The target is a DUF3168 domain-containing protein from Gammaproteobacteria, or possibly one domain of it, and the starting design is a helical minibinder of 69 residues. All structures and binding outcomes here are computed, not measured.

Target: MIEADLRTALLASAAVTALVEQRVAAGVLPEGEVRPYITYALVAGQRLGSLSSSGATRQARMQLNCFSANYGQAKAIAEAAQEALEASALFEAVFNGDQDTYDPTAKLHGVILDYSLWQSPA

Starting design: SSLLEIIVAAARIYAEARTLESKRAARDFLKSGAGEEFKKLGYSDEEIDDIISYIFYLAKRIHRKLKAQ

The two are predicted to dock like this:
């Protein structure tokens, strides 16, 4: 499962776990979390890689949300997550874009990463 | 020859990008070049995004294979 592979890749990174520990989860965390965390979600359903002649290669477009009460730390989490995705052997990660955000209710700074995770079947 | 040249250029640009900003710039550069030609041919923005992502995917695979030698 691509989401499980994504979580595995993030938690395998010492740089990521130093910042967010085990707070890497699908969807959303319970309201009120103020400690640094990463959430992820599938933005669009997996699209078949019809661009290859075999049609076996697949893309999953993922959103990662990297949050912290500290702006610089939110940026550091996003950079660590990027490095973790790009280093993983579980998929080929391609950066699509990013966006800074702020949640005024939670008082959290966020970096939203847009990534394509490409896989070929084993 | 033109597709292979695009793939090689994409591989070099993306491999040299070390920050989120430089990776965004690499993607924007390819989108403004080859992507504009695809738009003139009638491809949608979503289709162009997929094509560009696939080119970078291939470029990373080629680059990884070359480093393993």
């Amino acid at each position: 499962m691509i989401e499980a592979d994504l979580r595995t890749a993030l938690l395998a990174s010492a740089a990521v776990t130093a910042l967010v520990e085990q707070r890497v989860a699908a969807g959303v965390l319970p309201e009120g979390e103020v400690r640094p965390y990463i959430t992820y979600a599938l933005v669009a359903g997996q699209r078949l890689g019809s661009l290859s002649s075999s049609g076996a290669t697949r893309q999953a477009r993922m959103q990662l949300n990297c949050f912290s009460a500290n702006y610089g730390q939110a940026k550091a989490i996003a950079e660590a997550a990027q490095e973790a995705l790009e280093a993983s052997a579980l998929f080929e990660a391609v950066f699509n874009g990013d966006q800074d955000t702020y949640d005024p209710t939670a008082k959290l700074h966020g970096v939203i990463l847009d990534y394509s995770l490409w896989q070929s079947p084993a | 020859s033109s597709l292979l040249e695009i793939i090689v250029a994409a591989a070099r640009i993306y491999a040299e990008a070390r920050t989120l900003e430089s990776k965004r710039a690499a993607r924007d550069f390819l989108k403004s070049g080859a992507g504009e030609e695809f738009k003139k041919l009638g491809y949608s923005d979503e289709e162009i995004d997929d094509i560009i992502s696939y080119i970078f995917y291939l470029a990373k695979r080629i680059h990884r294979k070359l480093k393993a030698q």

The binder lies across the target's strands and a neighboring helix. Its first helix places Y14 on target F95. From the second, L20 packs on target Q82, F95, D98 and L113, while K23, R24 and R27 engage target E86, D98 and N96, respectively. The third helix gathers S53, Y54 and Y57 around target W118, with salt bridges on either side. Each round alters the incumbent, the best design so far, and is judged against it.

If the binder undergoes R24E and R27Q, its complex with the target is predicted to form far less readily. R24 had a salt bridge with target D98, and R27 a hydrogen bond to target N96. The variant cannot be placed reliably, so its contacts are unknown. Putting an acid opposite D98 is a plausible cause, but neither change is tested alone.

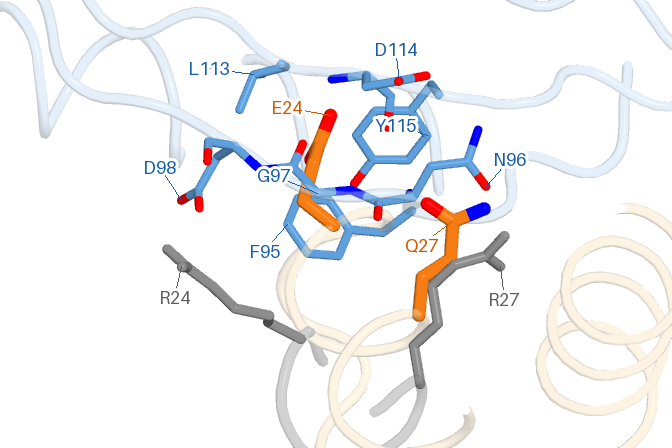
R24E and R27Q, laid onto the earlier pose near target N96 and D98, with old side chains gray, new ones orange and target residues blue. Throughout, dashed lines are the polar contacts of just the one model drawn; only those that persist from model to model count as bonds in the text.

The K23Q substitution reduces predicted affinity. Lysine paired with target E86 and packed on target F95, whereas the neutral glutamine only grazes F95. R24 picks up packing on that ring, but Y14 loses its hydrogen bond to the F95 backbone. Losing both charge and packing probably explains the cost.

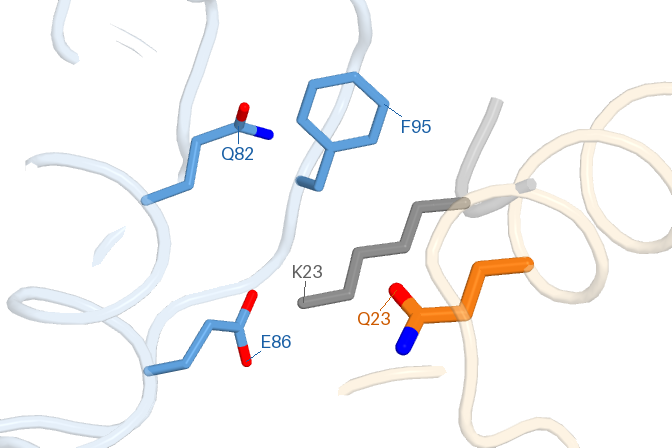
K23Q beside target Q82, E86 and F95.

The T19S variant shows far better predicted binding. This loop residue hardly meets the target as either threonine or serine, so the gains lie next door. The backbones of R18 and L20 now hydrogen-bond to target Q82 and E79, respectively, and L20 packs on target A78. Removing a methyl group may let the loop settle against the target's helix. Although K23 gives up its salt bridge and R27 a hydrogen bond, T19S joins the incumbent.

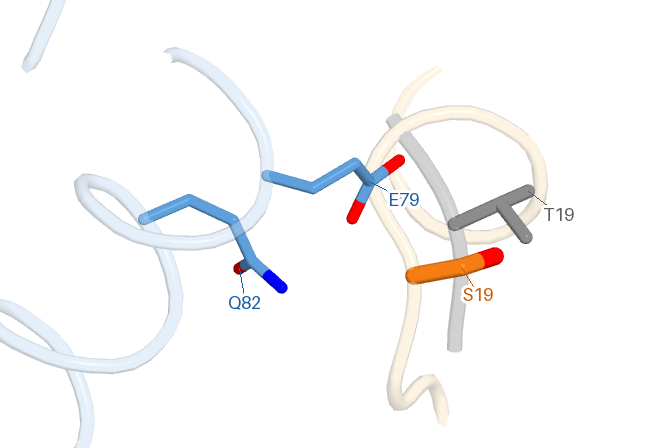
T19S beside target E79 and Q82.

In a word, the prediction for E47V with S53D is worse. Both sit in the third helix, where E47 packed on target L48 and valine makes no lasting contact. Aspartate keeps the serine's hydrogen bonds to target S116 and W118 and adds one to target Q59. However, binder D50 loses its own bond to Q59, and Y54 leaves target L51. A new hydrogen bond can come at a neighbor's expense.

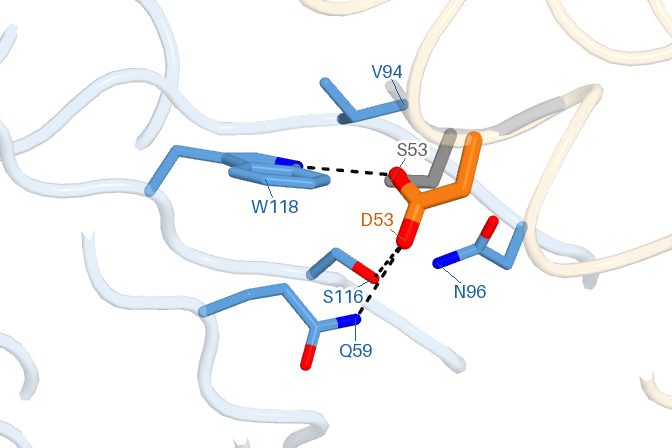
S53D among target Q59, S116 and W118.

With S53N, the complex is expected to form far less readily. Asparagine packs on target V94 and W118 and still bonds to target S116, but the hydrogen bond to W118 disappears. Binder D50 also loses its links to target R47 and Q59. This single change suggests that serine's size and hydroxyl geometry are hard to imitate here.

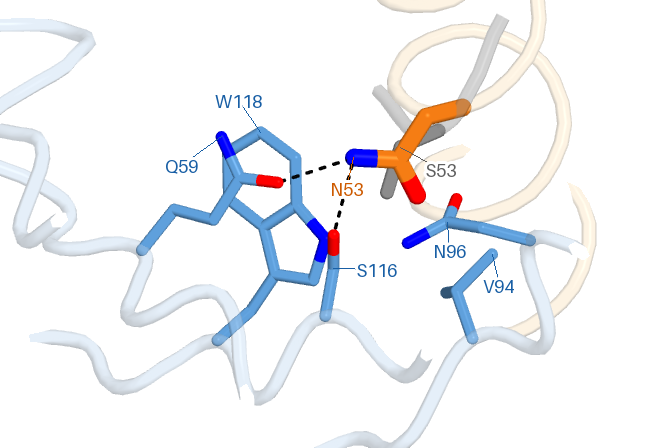
S53N among target V94, S116 and W118.

The K23R and D50S substitutions together sharply reduce predicted affinity. In the incumbent, K23 bonds to target Q82 and packs on target E86 and F95, while arginine holds no stable contact despite sharing its charge. Serine at 50 bonds to target Q46 and Q59 but cannot replace the aspartate's salt bridge with target R47. Y14 also comes away from F95. Both ends of the interface suffer, so the blame cannot be divided.

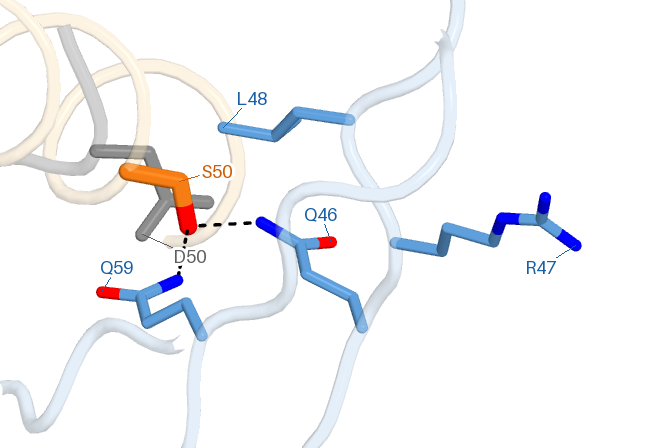
D50S near target Q46, R47 and Q59.

The D49Y variant shows far poorer predicted binding. On the third helix, aspartate formed a salt bridge with target R61. Tyrosine packs on and hydrogen-bonds to both R61 and target N96, yet binder L20 loses its hold on target A78 and E79. The bulky ring may shift the whole binder, besides giving up a charge pair.

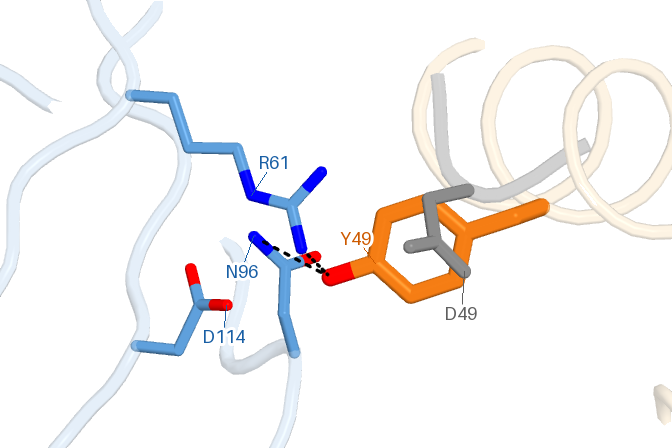
D49Y beside target R61 and N96.

For E47K with S53A, the computed verdict is much worse. Lysine drops the glutamate's packing on target L48. Alanine has no hydroxyl to bond with target S116 and W118 and merely brushes them. Binder D50 again loses target R47 and Q59. The missing hydroxyl is a likely contributor, though the charge reversal at 47 may matter too.

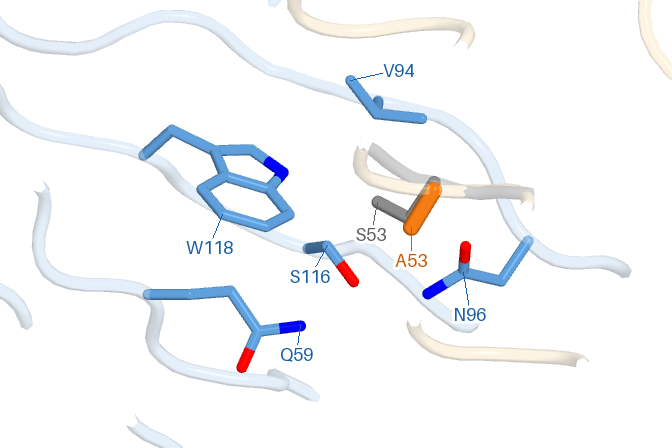
S53A facing target S116 and W118.

If the binder undergoes A15L and R27V, the complex is predicted to form more readily. Position 15, in the first helix, has no persistent target contact before or after. R27 packed on target N96 and bonded to its backbone, whereas valine rests on target F95, and binder S53 gains a hydrogen bond to N96. A compact hydrophobic group suits an aromatic neighbor, and leucine might help the binder's own packing, but their effects are not separated. Both changes join the incumbent.

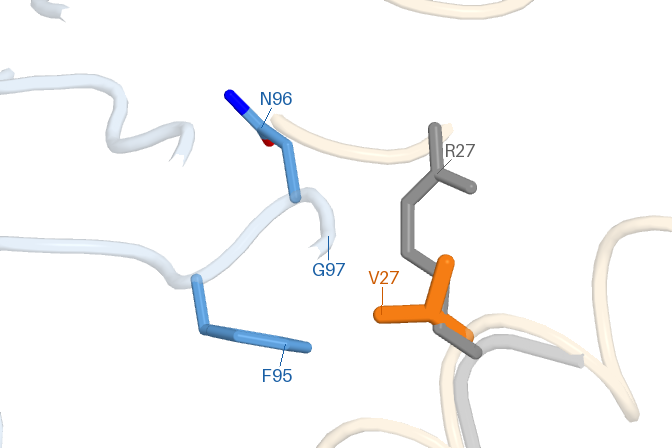
R27V beside target F95 and N96.

The V27I substitution lowers predicted affinity. Isoleucine keeps the packing on target F95 and reaches target N96 as well, but R24 loses its contact with F95 and D49 its salt bridge with target R61. One extra carbon seems enough to disturb the fit nearby.

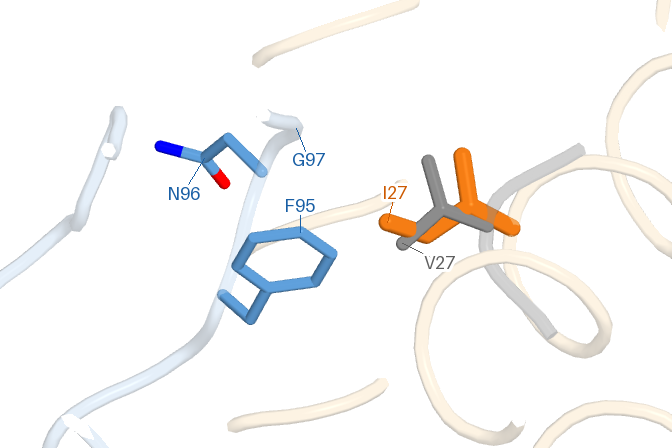
V27I beside target F95 and N96.

The variant with Y57V and R64Y shows poorer modelled binding. Y57 spanned target T57, E92 and W118, and valine reaches only W118. Further along the third helix, tyrosine at 64 replaces a salt bridge to target E92 with no lasting contact. Neighbors take up some packing, but S53 loses its bonds to target N96 and S116. Reduced coverage and the lost charge could each contribute.

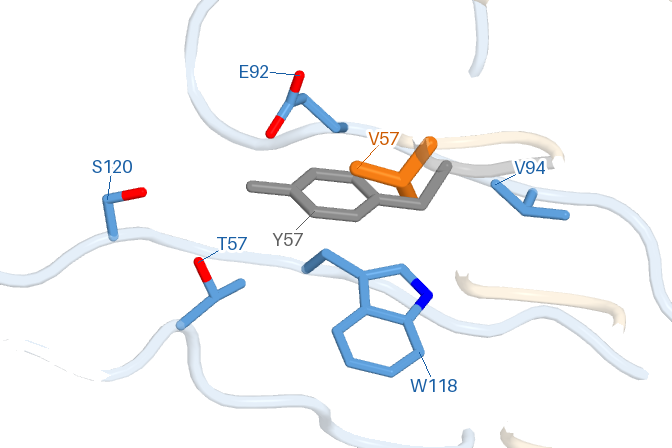
Y57V near target T57, E92 and W118.

Summed up in a word, K23Y with F56L is predicted to be neutral. Tyrosine packs on target Q82, E86 and F95, the residues lysine met, though without the hydrogen bond to Q82. Leucine takes over the phenylalanine's packing on target V94. Y14 and R18 each lose a hydrogen bond, but the preserved packing may explain why the pair is tolerated. The incumbent stays.

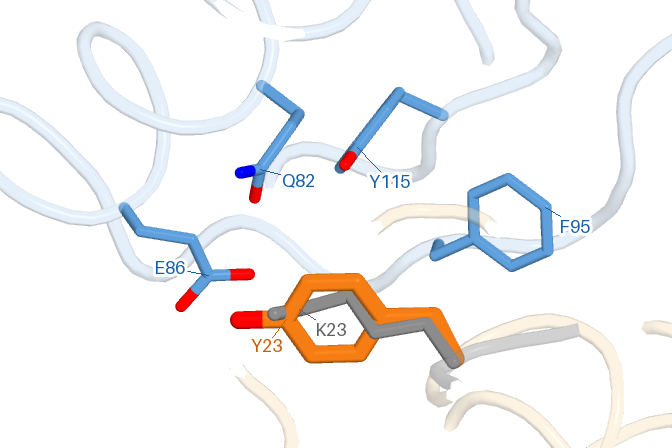
K23Y beside target Q82, E86 and F95.

With R24K and Y57D, the complex is expected to form far less readily. R24 packed on target F95 and paired with target D98, while Y57 covered target T57, E92 and W118. No dependable pose emerges for the variant. Replacing an aromatic ring with an acid beside E92 looks the harsher change, but that is an inference from chemistry alone.

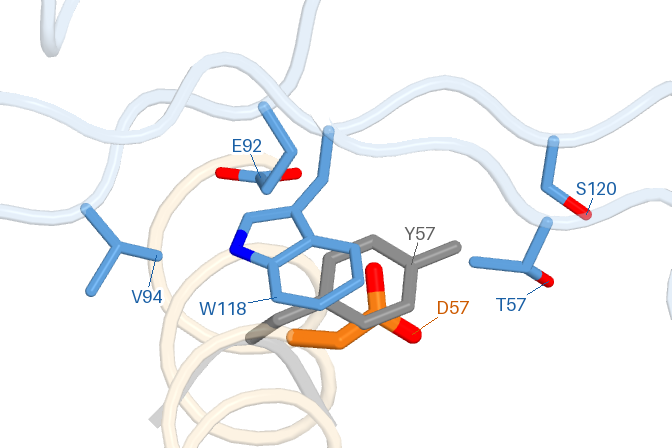
Y57D laid onto the earlier pose, near target T57, E92 and W118.

The R24Y and I51T substitutions reduce predicted affinity. Tyrosine keeps the packing on target F95 and removes a positive charge near target K75, but forfeits the salt bridge with target D98. Threonine at 51 loses the isoleucine's faint contact with target L51. The salt bridge is the more visible loss, though the threonine could also unsettle the third helix.

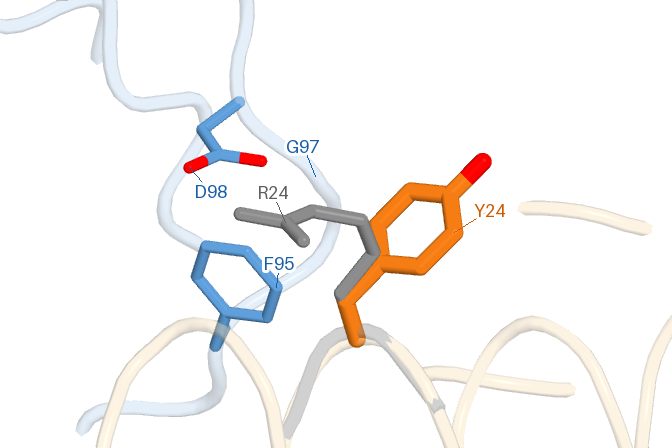
R24Y beside target F95 and D98.

The variant with D50N and S53G shows far poorer predicted binding. Asparagine retains neither the salt bridge to target R47 nor the bond to target Q59. Glycine gives up the serine's hydrogen bonds to target N96, S116 and W118, and it tends to destabilize helices. Two adjacent polar anchors vanish together, and Y14 loses contacts as well.

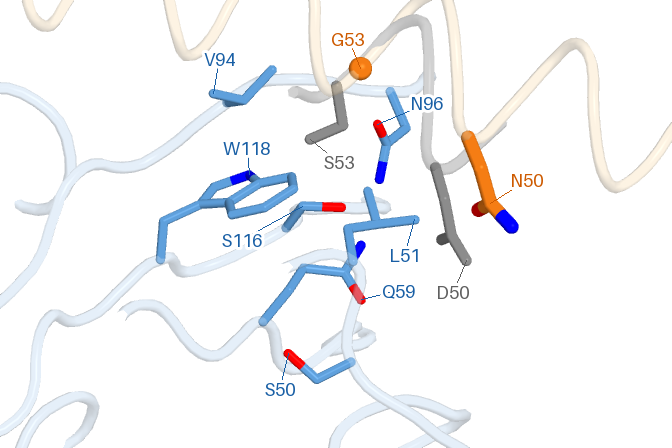
D50N and S53G near target L51, Q59, S116 and W118.

The one-word prediction for E46S is neutral. Neither side chain at this third-helix position holds a target contact, which fits the lack of effect. R64 gains some packing on target E92, but the incumbent is retained.

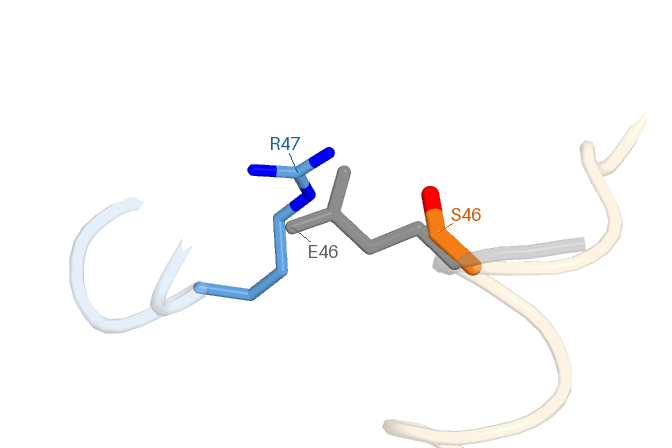
E46S near target R47.

If the binder undergoes S53D and R64E, the complex is predicted to form less readily. Aspartate again keeps the serine's hydrogen bonds and adds one to target Q59. Glutamate at 64 loses the salt bridge to target E92, whose charge it now shares, and binder D49 parts from target R61. Aspartate at 53 has now appeared in two weaker variants, though never alone, so its own effect remains uncertain.

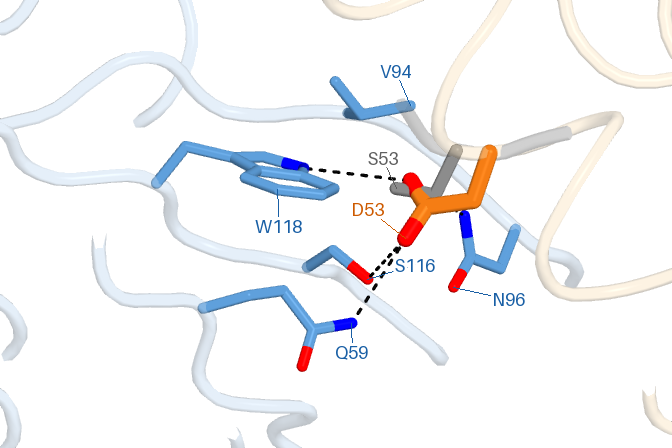
S53D among target Q59, N96, S116 and W118.

The Y14K and R24K substitutions weaken predicted affinity. Lysine at 14 keeps the hydrogen bond to the backbone of target F95, but loses the tyrosine's packing on target V94 and F95 and its bond to target E86. Lysine at 24 preserves both the F95 packing and the salt bridge with target D98. The contacts point toward the missing ring at 14, without isolating it.

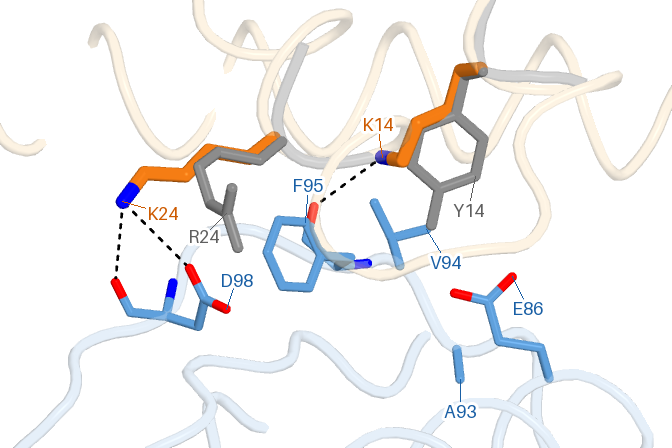
Y14K and R24K near target E86, V94, F95 and D98.

The best design carries A15L, T19S and R27V. It is predicted to bind far better than the start, with a confidently modelled interface.

Final design: SSLLEIIVAAARIYLEARSLESKRAAVDFLKSGAGEEFKKLGYSDEEIDDIISYIFYLAKRIHRKLKAQ

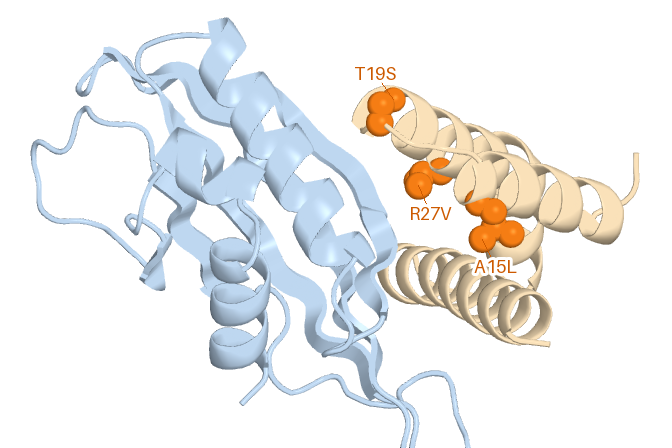
The final complex, with the target pale blue, the binder pale orange and side chains that differ from the start as orange spheres.

The predictions favor a binder that surrounds two aromatic residues of the target. Around target F95, they favor an aromatic ring at 14, leucine at 20 and valine rather than isoleucine at 27, with serine at 19 apparently letting the loop meet target E79 and Q82. Position 23 seems to need a side chain that packs well, either lysine or, alongside F56L, tyrosine. Around target W118, the favored arrangement is serine's small hydroxyl at 53, flanked by tyrosines at 54 and 57, with a hydrophobic residue at 56 on target V94.

Around these patches, the predictions favor complementary charges: positive at binder 24 for target D98 and at 60 and 64 for target E92, and negative at 49 and 50 for target R61 and R47, respectively. Several of these preferences rest on paired changes, and those at 20, 54 and 60 on contacts alone. The changes to avoid are acids facing target D98 or E92, loss of the aromatic rings at 14 and 57, and replacements at 27, 49 or 53 that gain a local contact while costing others their hold.